Scientist: The target is a DUF2185 domain-containing protein from Sphingobium terrigena: MSWIFDQAPNVACIADRSIMDGRPVLTVAHYEDDHSWAFLDGSLFDPADALVVAMSEVVDRHPDLAEVADLPSGWSATRIAKGQPWLRLKDE

The starting binder is an antibody Fv: VH: EVQLVESGGGLIQPGGSLRLSCAASGLTLSNRLTHWVRQAPGKGLEWVSVLSQDGVAYYADSVKGRFTISRNNSKNTLYLQMNSLRAEDTAIYYCARDFHIALGSWGQGTLVTVSS VL: DIQMTQSPSSVSASVGDRVTITCRASQGIYNFLAWYQQKPGKAPQLLIYAADTLQSGVPPRFSGSGSGTDFTLTITSLQPEDFASYYCQQVLKIVPITFGGGTKVEIK

In silico complex, binder last:
């Protein structure tokens, strides 16, 4: 699979521990000012339990993230479950 | 564009309380991790606290139980409520906001002096 | 907690000198390291993130290198505006974030 994200594979991102352990990504944020990404399981974000990992670590484990690789900076995407449609919302 | 402005510092006696504010413009604080970092005169940088997008807070052991971080989303302002202040809390207090997990935006700082 | 050990604590140098500052992490942190510059009386400013990526507007005389536990900030030709304190920070753990003890670069 070719790399289609705007950040290089070795750039740090935030990931919930659960998605690194195999749970589906249910929330994605693409931040406006630095173009960095967060990949979350939809629970409340707990910074003590979150991981800082390379983009490739998340994307290689979760290839369905290709569905949101075109998410504009300053936007978030959420879904109820793996395989369900993403709802995209512009961040405030 | 992005601007963080701290206020609320001053001179206080040990045991006193202060509330610091950090007003943000050019970004929305509730979208990112925000931190308080302090620097005692002539010393290095010391992390104090973080607040997550969802309002989950953590504190350095040195301030745990005495300091409370919070945010008012409608005012786009971060706060640090400091109670039971001690001489070792004397420092310039900065608010800071993440950029590629590092701290890319910093306010100018507000000085807190705890002295009898 | 990840301890960051920074050396030297100070260095005296002349304009045009090459200055090297080192930072060691107490555990592997990949390339998840930042460098900050702090001029007297000012807030810190981000210089470098991801160990070697220069923040926008940072002159190319600054460079970062290293991965794992050992990291280096280099200024290849010191300028008058570079006399400042420099701090490293690990960005692997968010709670707590931790800084090196700082390096003051002074005019000789």
């Amino acid at each position: 699979m070719s790399w289609i994200f705007d950040q290089a594979p070795n750039v740090a991102c935030i990931a919930d521990r659960s998605i690194m352990d195999g749970r589906p990504v249910l929330t994605v944020a693409h931040y406006e000012d630095d173009h960095s990404w967060a990949f979350l399981d939809g629970s409340l974000f707990d910074p003590a339990d979150a991981l800082v990992v390379a983009m490739s670590e998340v994307v290689d484990r979760h290839p369905d993230l290709a569905e949101v690789a075109d998410l504009p900076s300053g936007w978030s995407a959420t879904r109820i479950a793996k395989g369900q449609p993403w709802l995209r919302l512009k961040d405030e | 564009e992005v601007q963080l402005v701290e206020s609320g510092g001053g001179l206080i006696q040990p045991g006193g309380s202060l509330r610091l504010s950090c007003a943000a413009s050019g970004l929305t604080l509730s979208n990112r991790l925000t931190h308080w970092v302090r620097q005692a005169p002539g010393k290095g940088l010391e992390w104090v606290s973080v607040l997550s997008q969802d309002g989950v807070a953590y504190y350095a052991d040195s301030v745990k139980g005495r300091f409370t971080i919070s945010r008012n989303n409608s005012k786009n302002t971060l706060y640090l409520q400091m109670n039971s202040l001690r001489a070792e809390d004397t420092a310039i207090y900065y608010c800071a906001r993440d950029f590629h997990i590092a701290l890319g935006s910093w306010g100018q700082g507000t000085l807190v002096t705890v002295s009898s | 907690d990840i301890q960051m050990t920074q050396s030297p604590s100070s260095v005296s140098a002349s304009v045009g000198d090459r200055v090297t500052i080192t930072c060691r992490a107490s555990q592997g942190i990949y390339n998840f390291l930042a460098w900050y510059q702090q001029k007297p009386g000012k807030a810190p400013q981000l210089l470098i993130y991801a160990a070697d990526t220069l923040q926008s507007g940072v002159p190319p005389r600054f460079s970062g290198s290293g991965s794992g536990t050992d990291f280096t900030l280099t200024i290849t030709s010191l300028q008058p505006e570079d006399f400042a304190s420099y701090y490293c920070q690990q960005v692997l753990k968010i709670v707590p974030i931790t800084f090196g003890g700082g390096t003051k670069v002074e005019i000789k």

With each chain numbered sequentially, where do they meet?

Colleague: The antibody covers a hydrophobic surface including target Ala12, Ile14, Phe45, Pro47 and Val52, along with the target's acidic Asp33 and Asp34. All structures and outcomes here are computed predictions, untested by experiment.

Scientist: The template, our best design so far, begins as that Fv. The first round is heavy-chain D54W. What does the aspartate do?

Colleague: It rests against target Leu44 and hydrogen-bonds to the Phe45 backbone. The substitution ranks lower. Tryptophan touches target Leu40 and Phe45, but the backbone bond disappears, as does one from heavy-chain Ser52. The new packing probably cannot repay those losses.

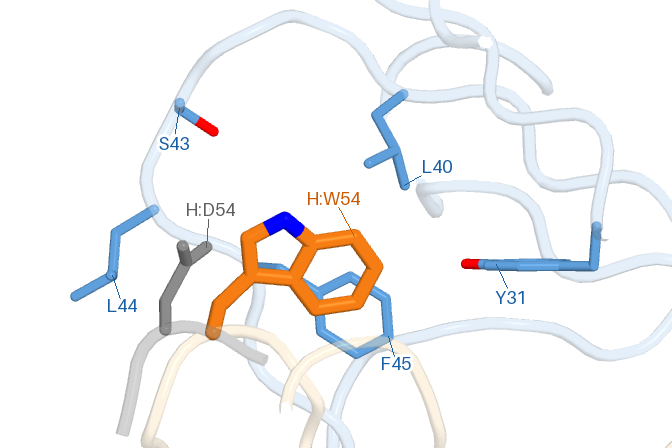
Heavy-chain D54W near target Leu40, Leu44 and Phe45, with the old side chain gray, the new orange and the target residues blue. Only one of the repeated predictions is pictured each time, with dashes for its possible hydrogen bonds; a bond that most other predictions lack is treated as absent in the text.

Scientist: What about heavy-chain Q53V?

Colleague: The glutamine hydrogen-bonds to target Tyr31 and lies against Phe45. Valine is predicted to be very damaging. No reliable pose emerges, but a short nonpolar side chain cannot supply that bond, which may explain it.

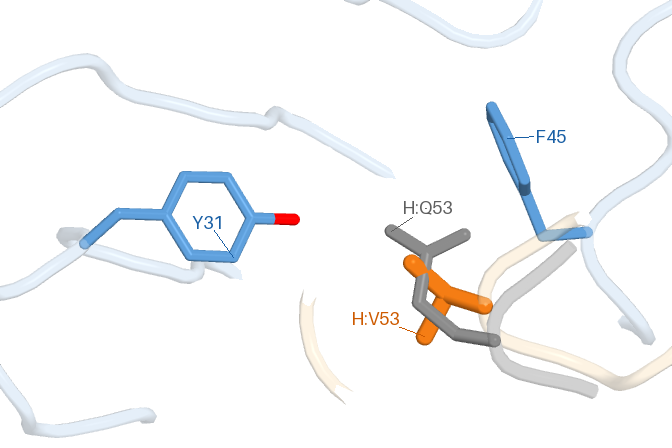
Heavy-chain Q53V overlaid on the earlier pose, beside target Tyr31 and Phe45.

Scientist: Heavy-chain Leu33 contacts target Phe45 and Pro47. How does L33V fare?

Colleague: It ranks far lower, and its placement is uncertain. Valine is still hydrophobic, so leucine's extra reach probably matters.

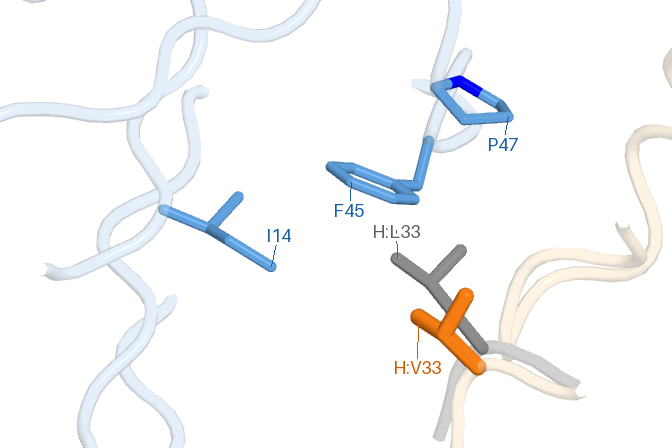
Heavy-chain L33V overlaid on the earlier pose, near target Ile14, Phe45 and Pro47.

Scientist: And heavy-chain H100Y?

Colleague: The histidine touches target Asp34 and Ser36, and makes two hydrogen bonds with Asp34. Tyrosine is predicted to destabilize the complex greatly. Its contacts cannot be assigned with confidence; perhaps the rigid phenol ring cannot reproduce histidine's bonding geometry.

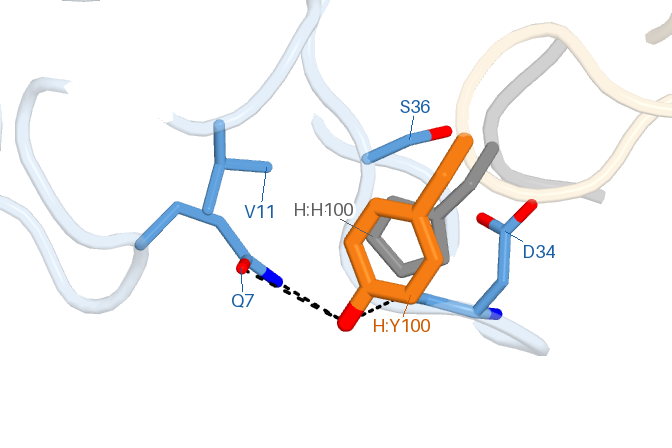
Heavy-chain H100Y with target Gln7, Asp34 and Ser36.

Scientist: Heavy-chain Ile101 sits against target Ala12, Ile14 and Val52. What happens with I101N?

Colleague: The design ranks far lower, with no dependable binding arrangement. Burying a polar amide among those nonpolar side chains would likely cost its bonds to water without replacing them.

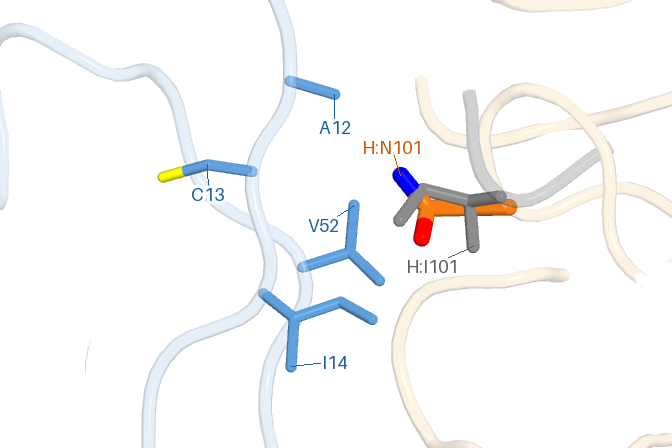
Heavy-chain I101N among target Ala12, Ile14 and Val52.

Scientist: What does heavy-chain R32H change?

Colleague: The arginine leans on target Tyr31 and forms salt bridges with Asp33 and Asp34. The prediction is severely damaging, and the pose is unresolved. Histidine, shorter and mostly uncharged, presumably serves that acidic pair poorly.

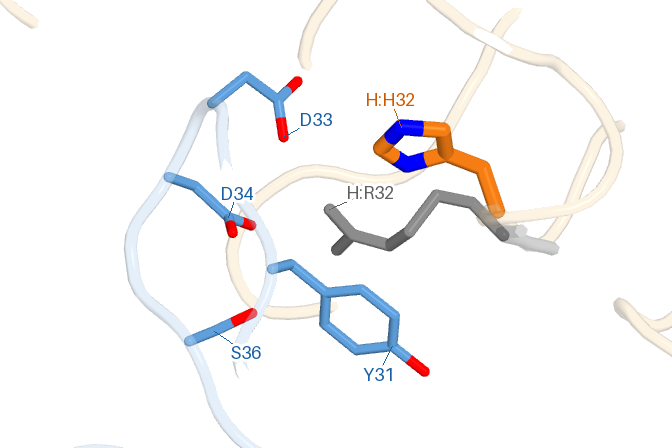
Heavy-chain R32H overlaid on the earlier pose, with target Tyr31, Asp33 and Asp34.

Scientist: Heavy-chain Asn31 hydrogen-bonds to the backbone of target Glu92. What comes of N31Q?

Colleague: It ranks lower. Glutamine only grazes target Tyr31, Asp91 and Glu92. The extra methylene seems to move the amide out of bonding position.

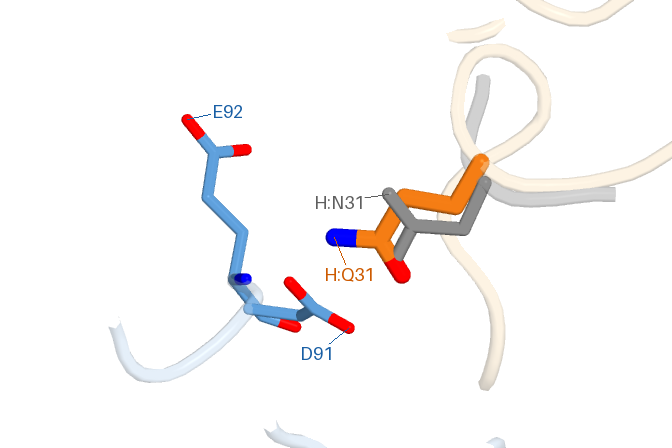
Heavy-chain N31Q beside target Asp91 and Glu92.

Scientist: How about light-chain F32N?

Colleague: The phenylalanine covers target Ala12, Val52 and Val53. This substitution is predicted to destabilize the complex. Asparagine keeps only the Val52 contact, and although light-chain Ile94 now reaches target Pro47, the ring's broad nonpolar face is probably missed.

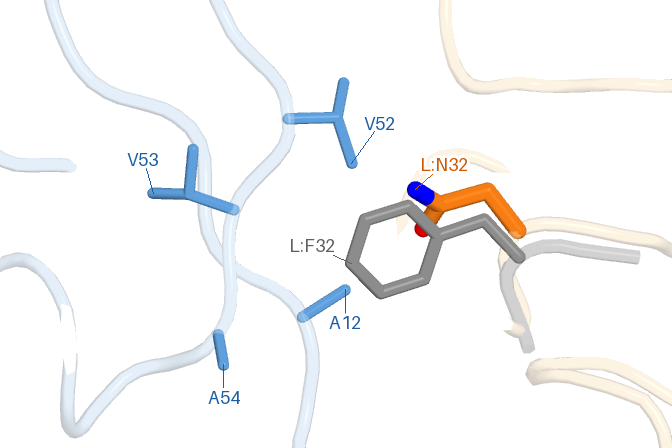
Light-chain F32N with target Ala12, Val52 and Val53.

Scientist: Light-chain Val91 just brushes target Val52. What does V91M do?

Colleague: It ranks below the template. Methionine makes the same marginal contact, while heavy-chain Gln53 loses its bond to target Tyr31. That suggests an indirect shift, though the local contacts offer no explanation.

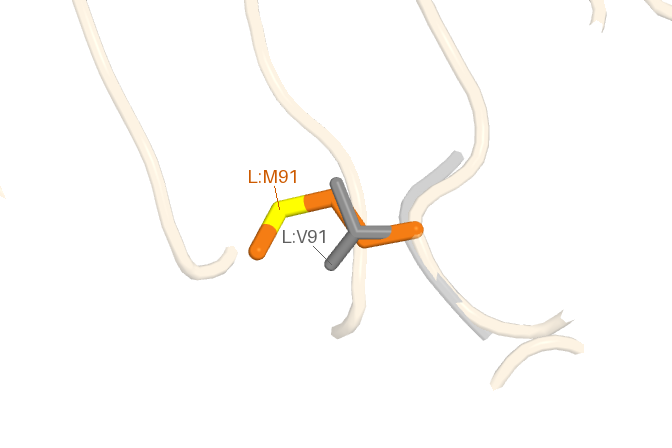
Light-chain V91M, with no target residue near enough to draw.

Scientist: Light-chain Ile94 packs against target Val52. And with I94S?

Colleague: A large destabilization is predicted. There is no trustworthy pose, but small, polar serine would likely leave that hydrophobic spot poorly covered.

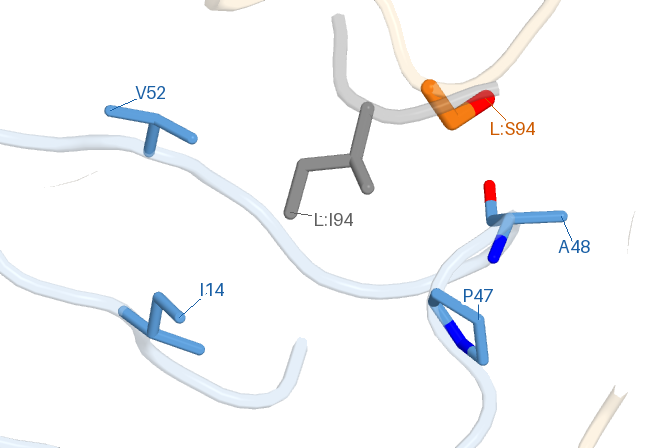
Light-chain I94S overlaid on the earlier pose, near target Pro47 and Val52.

Scientist: What about heavy-chain S52L?

Colleague: The serine nestles against target Phe45 and Pro47, hydrogen-bonding to the Phe45 backbone. Leucine ranks far lower and leaves the docking uncertain. It lacks the hydroxyl and probably crowds the target loop.

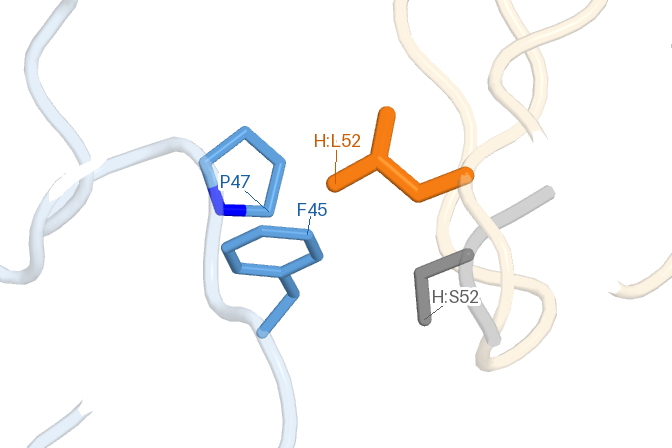
Heavy-chain S52L beside target Phe45 and Pro47.

Scientist: Heavy-chain Ala102 has no consistent contact with the target. How does A102S come out?

Colleague: It ranks higher and becomes the template. Serine makes no steady contact either, but neighboring heavy-chain Ile101 gains one with target Cys13. The benefit may come from a subtle adjustment of their loop, CDR-H3.

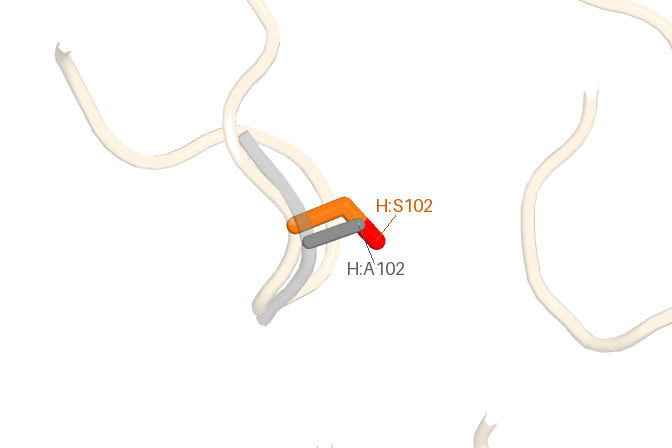
Heavy-chain A102S, with no target residue close enough to show.

Scientist: In this template, light-chain Leu92 rests on target Val52. What follows from L92Y?

Colleague: It is predicted to be highly damaging. Tyrosine scarcely meets Val52, heavy-chain Val56 loses target Leu44, and heavy-chain His100 loses its bond to the target's Asp34 backbone. The ring may nudge the whole antibody out of alignment.

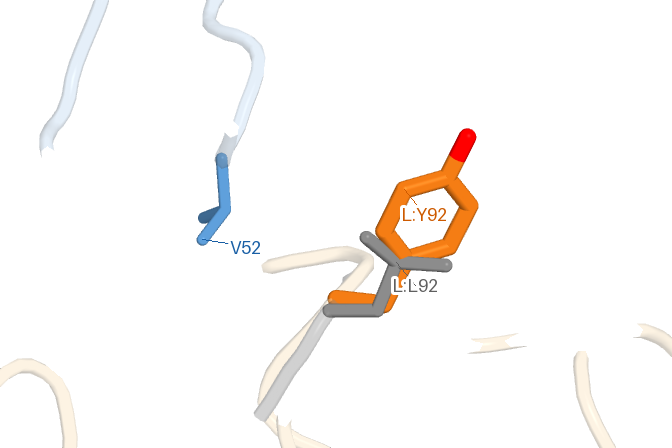
Light-chain L92Y near target Val52.

Scientist: Back at light-chain Ile94, also against target Val52, what about I94Y?

Colleague: That ranks lower. Tyrosine touches target Ala50 and Val52, and heavy-chain Val50 gains target Pro47, but the same heavy-chain His100 bond is lost. Taken with the serine result, this position seems to prefer a medium-sized aliphatic side chain.

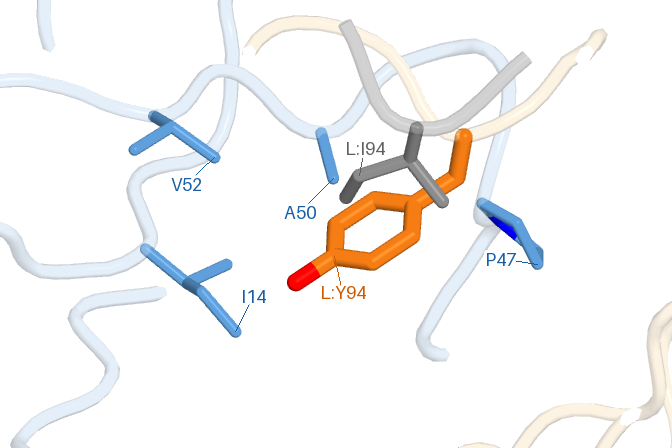
Light-chain I94Y with target Pro47, Ala50 and Val52.

Scientist: Light-chain Val95 contacts target Pro47 and Ala48. How does V95F compare?

Colleague: Phenylalanine is predicted to destabilize the complex markedly. No convincing pose results, possibly because the ring overfills a space suited to valine.

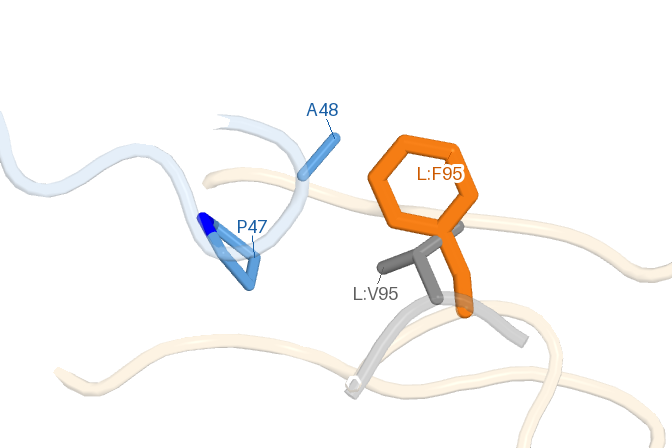
Light-chain V95F overlaid on the earlier pose, beside target Pro47 and Ala48.

Scientist: And heavy-chain R97K, where arginine forms a salt bridge with target Asp33?

Colleague: Lysine ranks lower. It keeps the bridge, so the contacts do not explain the drop. Arginine's flat guanidinium group may offer better geometry.

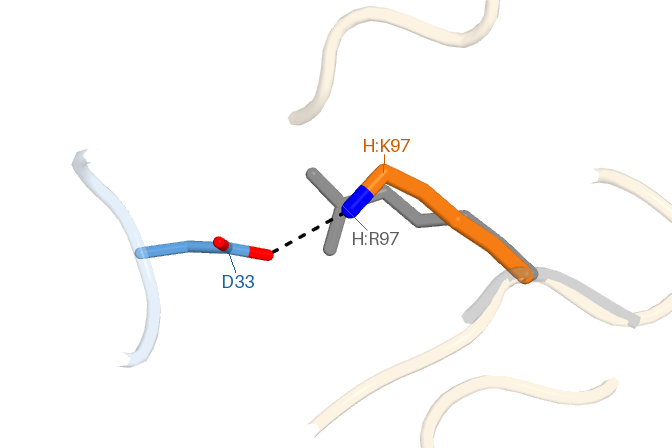
Heavy-chain R97K beside target Asp33.

Scientist: What happens with heavy-chain Y58S?

Colleague: The tyrosine hydrogen-bonds to target Asp46 and lies along Asp46, Pro47 and Ala48. Serine is predicted to be advantageous and joins A102S in the template. It only skims Asp46 and Ala48, but heavy-chain Val50 now meets target Pro47, and heavy-chain Val56 meets target Phe45. Removing the ring may let these neighbors settle closer.

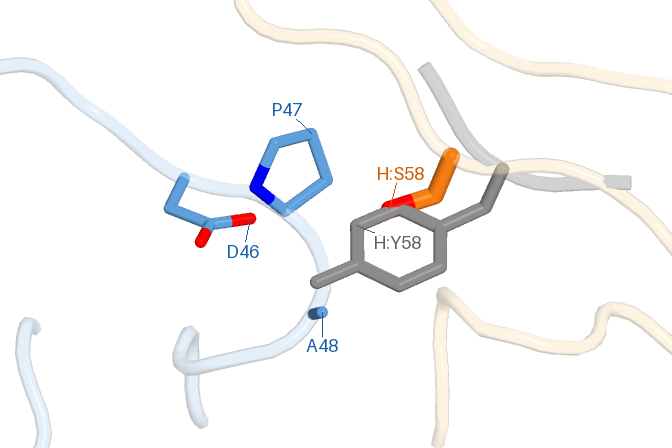
Heavy-chain Y58S with target Asp46, Pro47 and Ala48.

Scientist: What about heavy-chain H100R?

Colleague: In the current template, the histidine touches target Asp34 and hydrogen-bonds to it through its own backbone. Arginine ranks higher and is carried forward. It keeps those contacts and adds bonds to target Gln7 and the Asp34 backbone, though heavy-chain Arg32 loses one to target Ser36. Unlike tyrosine, a flexible, positively charged donor can apparently reach both partners beside this acidic loop.

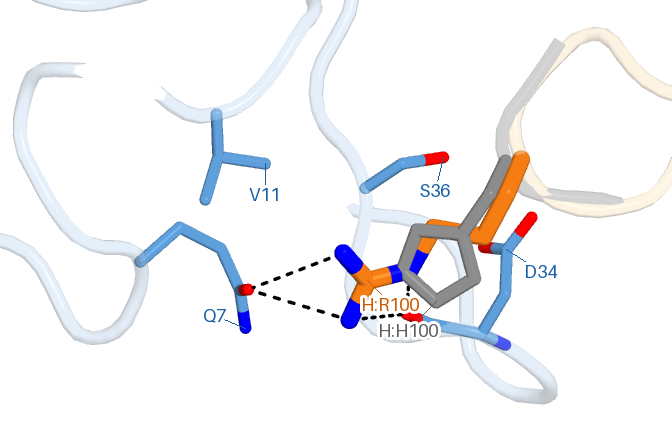
Heavy-chain H100R with target Gln7, Asp34 and Ser36.

Scientist: Which design is best overall?

Colleague: The one combining heavy-chain Y58S, H100R and A102S. It ranks far higher than the start, and its predicted interface is confident. Its sequence is: VH: EVQLVESGGGLIQPGGSLRLSCAASGLTLSNRLTHWVRQAPGKGLEWVSVLSQDGVASYADSVKGRFTISRNNSKNTLYLQMNSLRAEDTAIYYCARDFRISLGSWGQGTLVTVSS VL: DIQMTQSPSSVSASVGDRVTITCRASQGIYNFLAWYQQKPGKAPQLLIYAADTLQSGVPPRFSGSGSGTDFTLTITSLQPEDFASYYCQQVLKIVPITFGGGTKVEIK

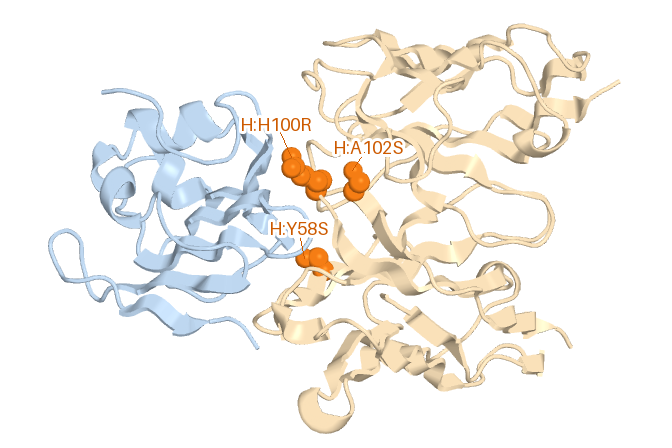
The whole final complex, with the target pale blue, the binder pale orange and the substituted side chains as orange spheres.

Scientist: So what does this target want from a binder?

Colleague: The predictions favor closely fitted hydrophobic side chains: heavy-chain Ile101 and light-chain Phe32, Leu92 and Ile94 around target Val52, with heavy-chain Leu33 and light-chain Val95 at target Pro47. Near target Asp33 and Asp34, they favor arginine at heavy-chain positions 32, 97 and 100. Heavy-chain Asn31, Ser52, Gln53 and Asp54 supply hydrogen bonds worth keeping, while serines at heavy-chain 58 and 102 appear to help their neighbors pack.

They disfavor shortening the hydrophobic contacts or making them polar, and putting large aromatic rings at heavy-chain 54 or 100 or light-chain 92, 94 or 95. Even conservative substitutions can rank lower, so reach and shape seem to matter as much as chemical class.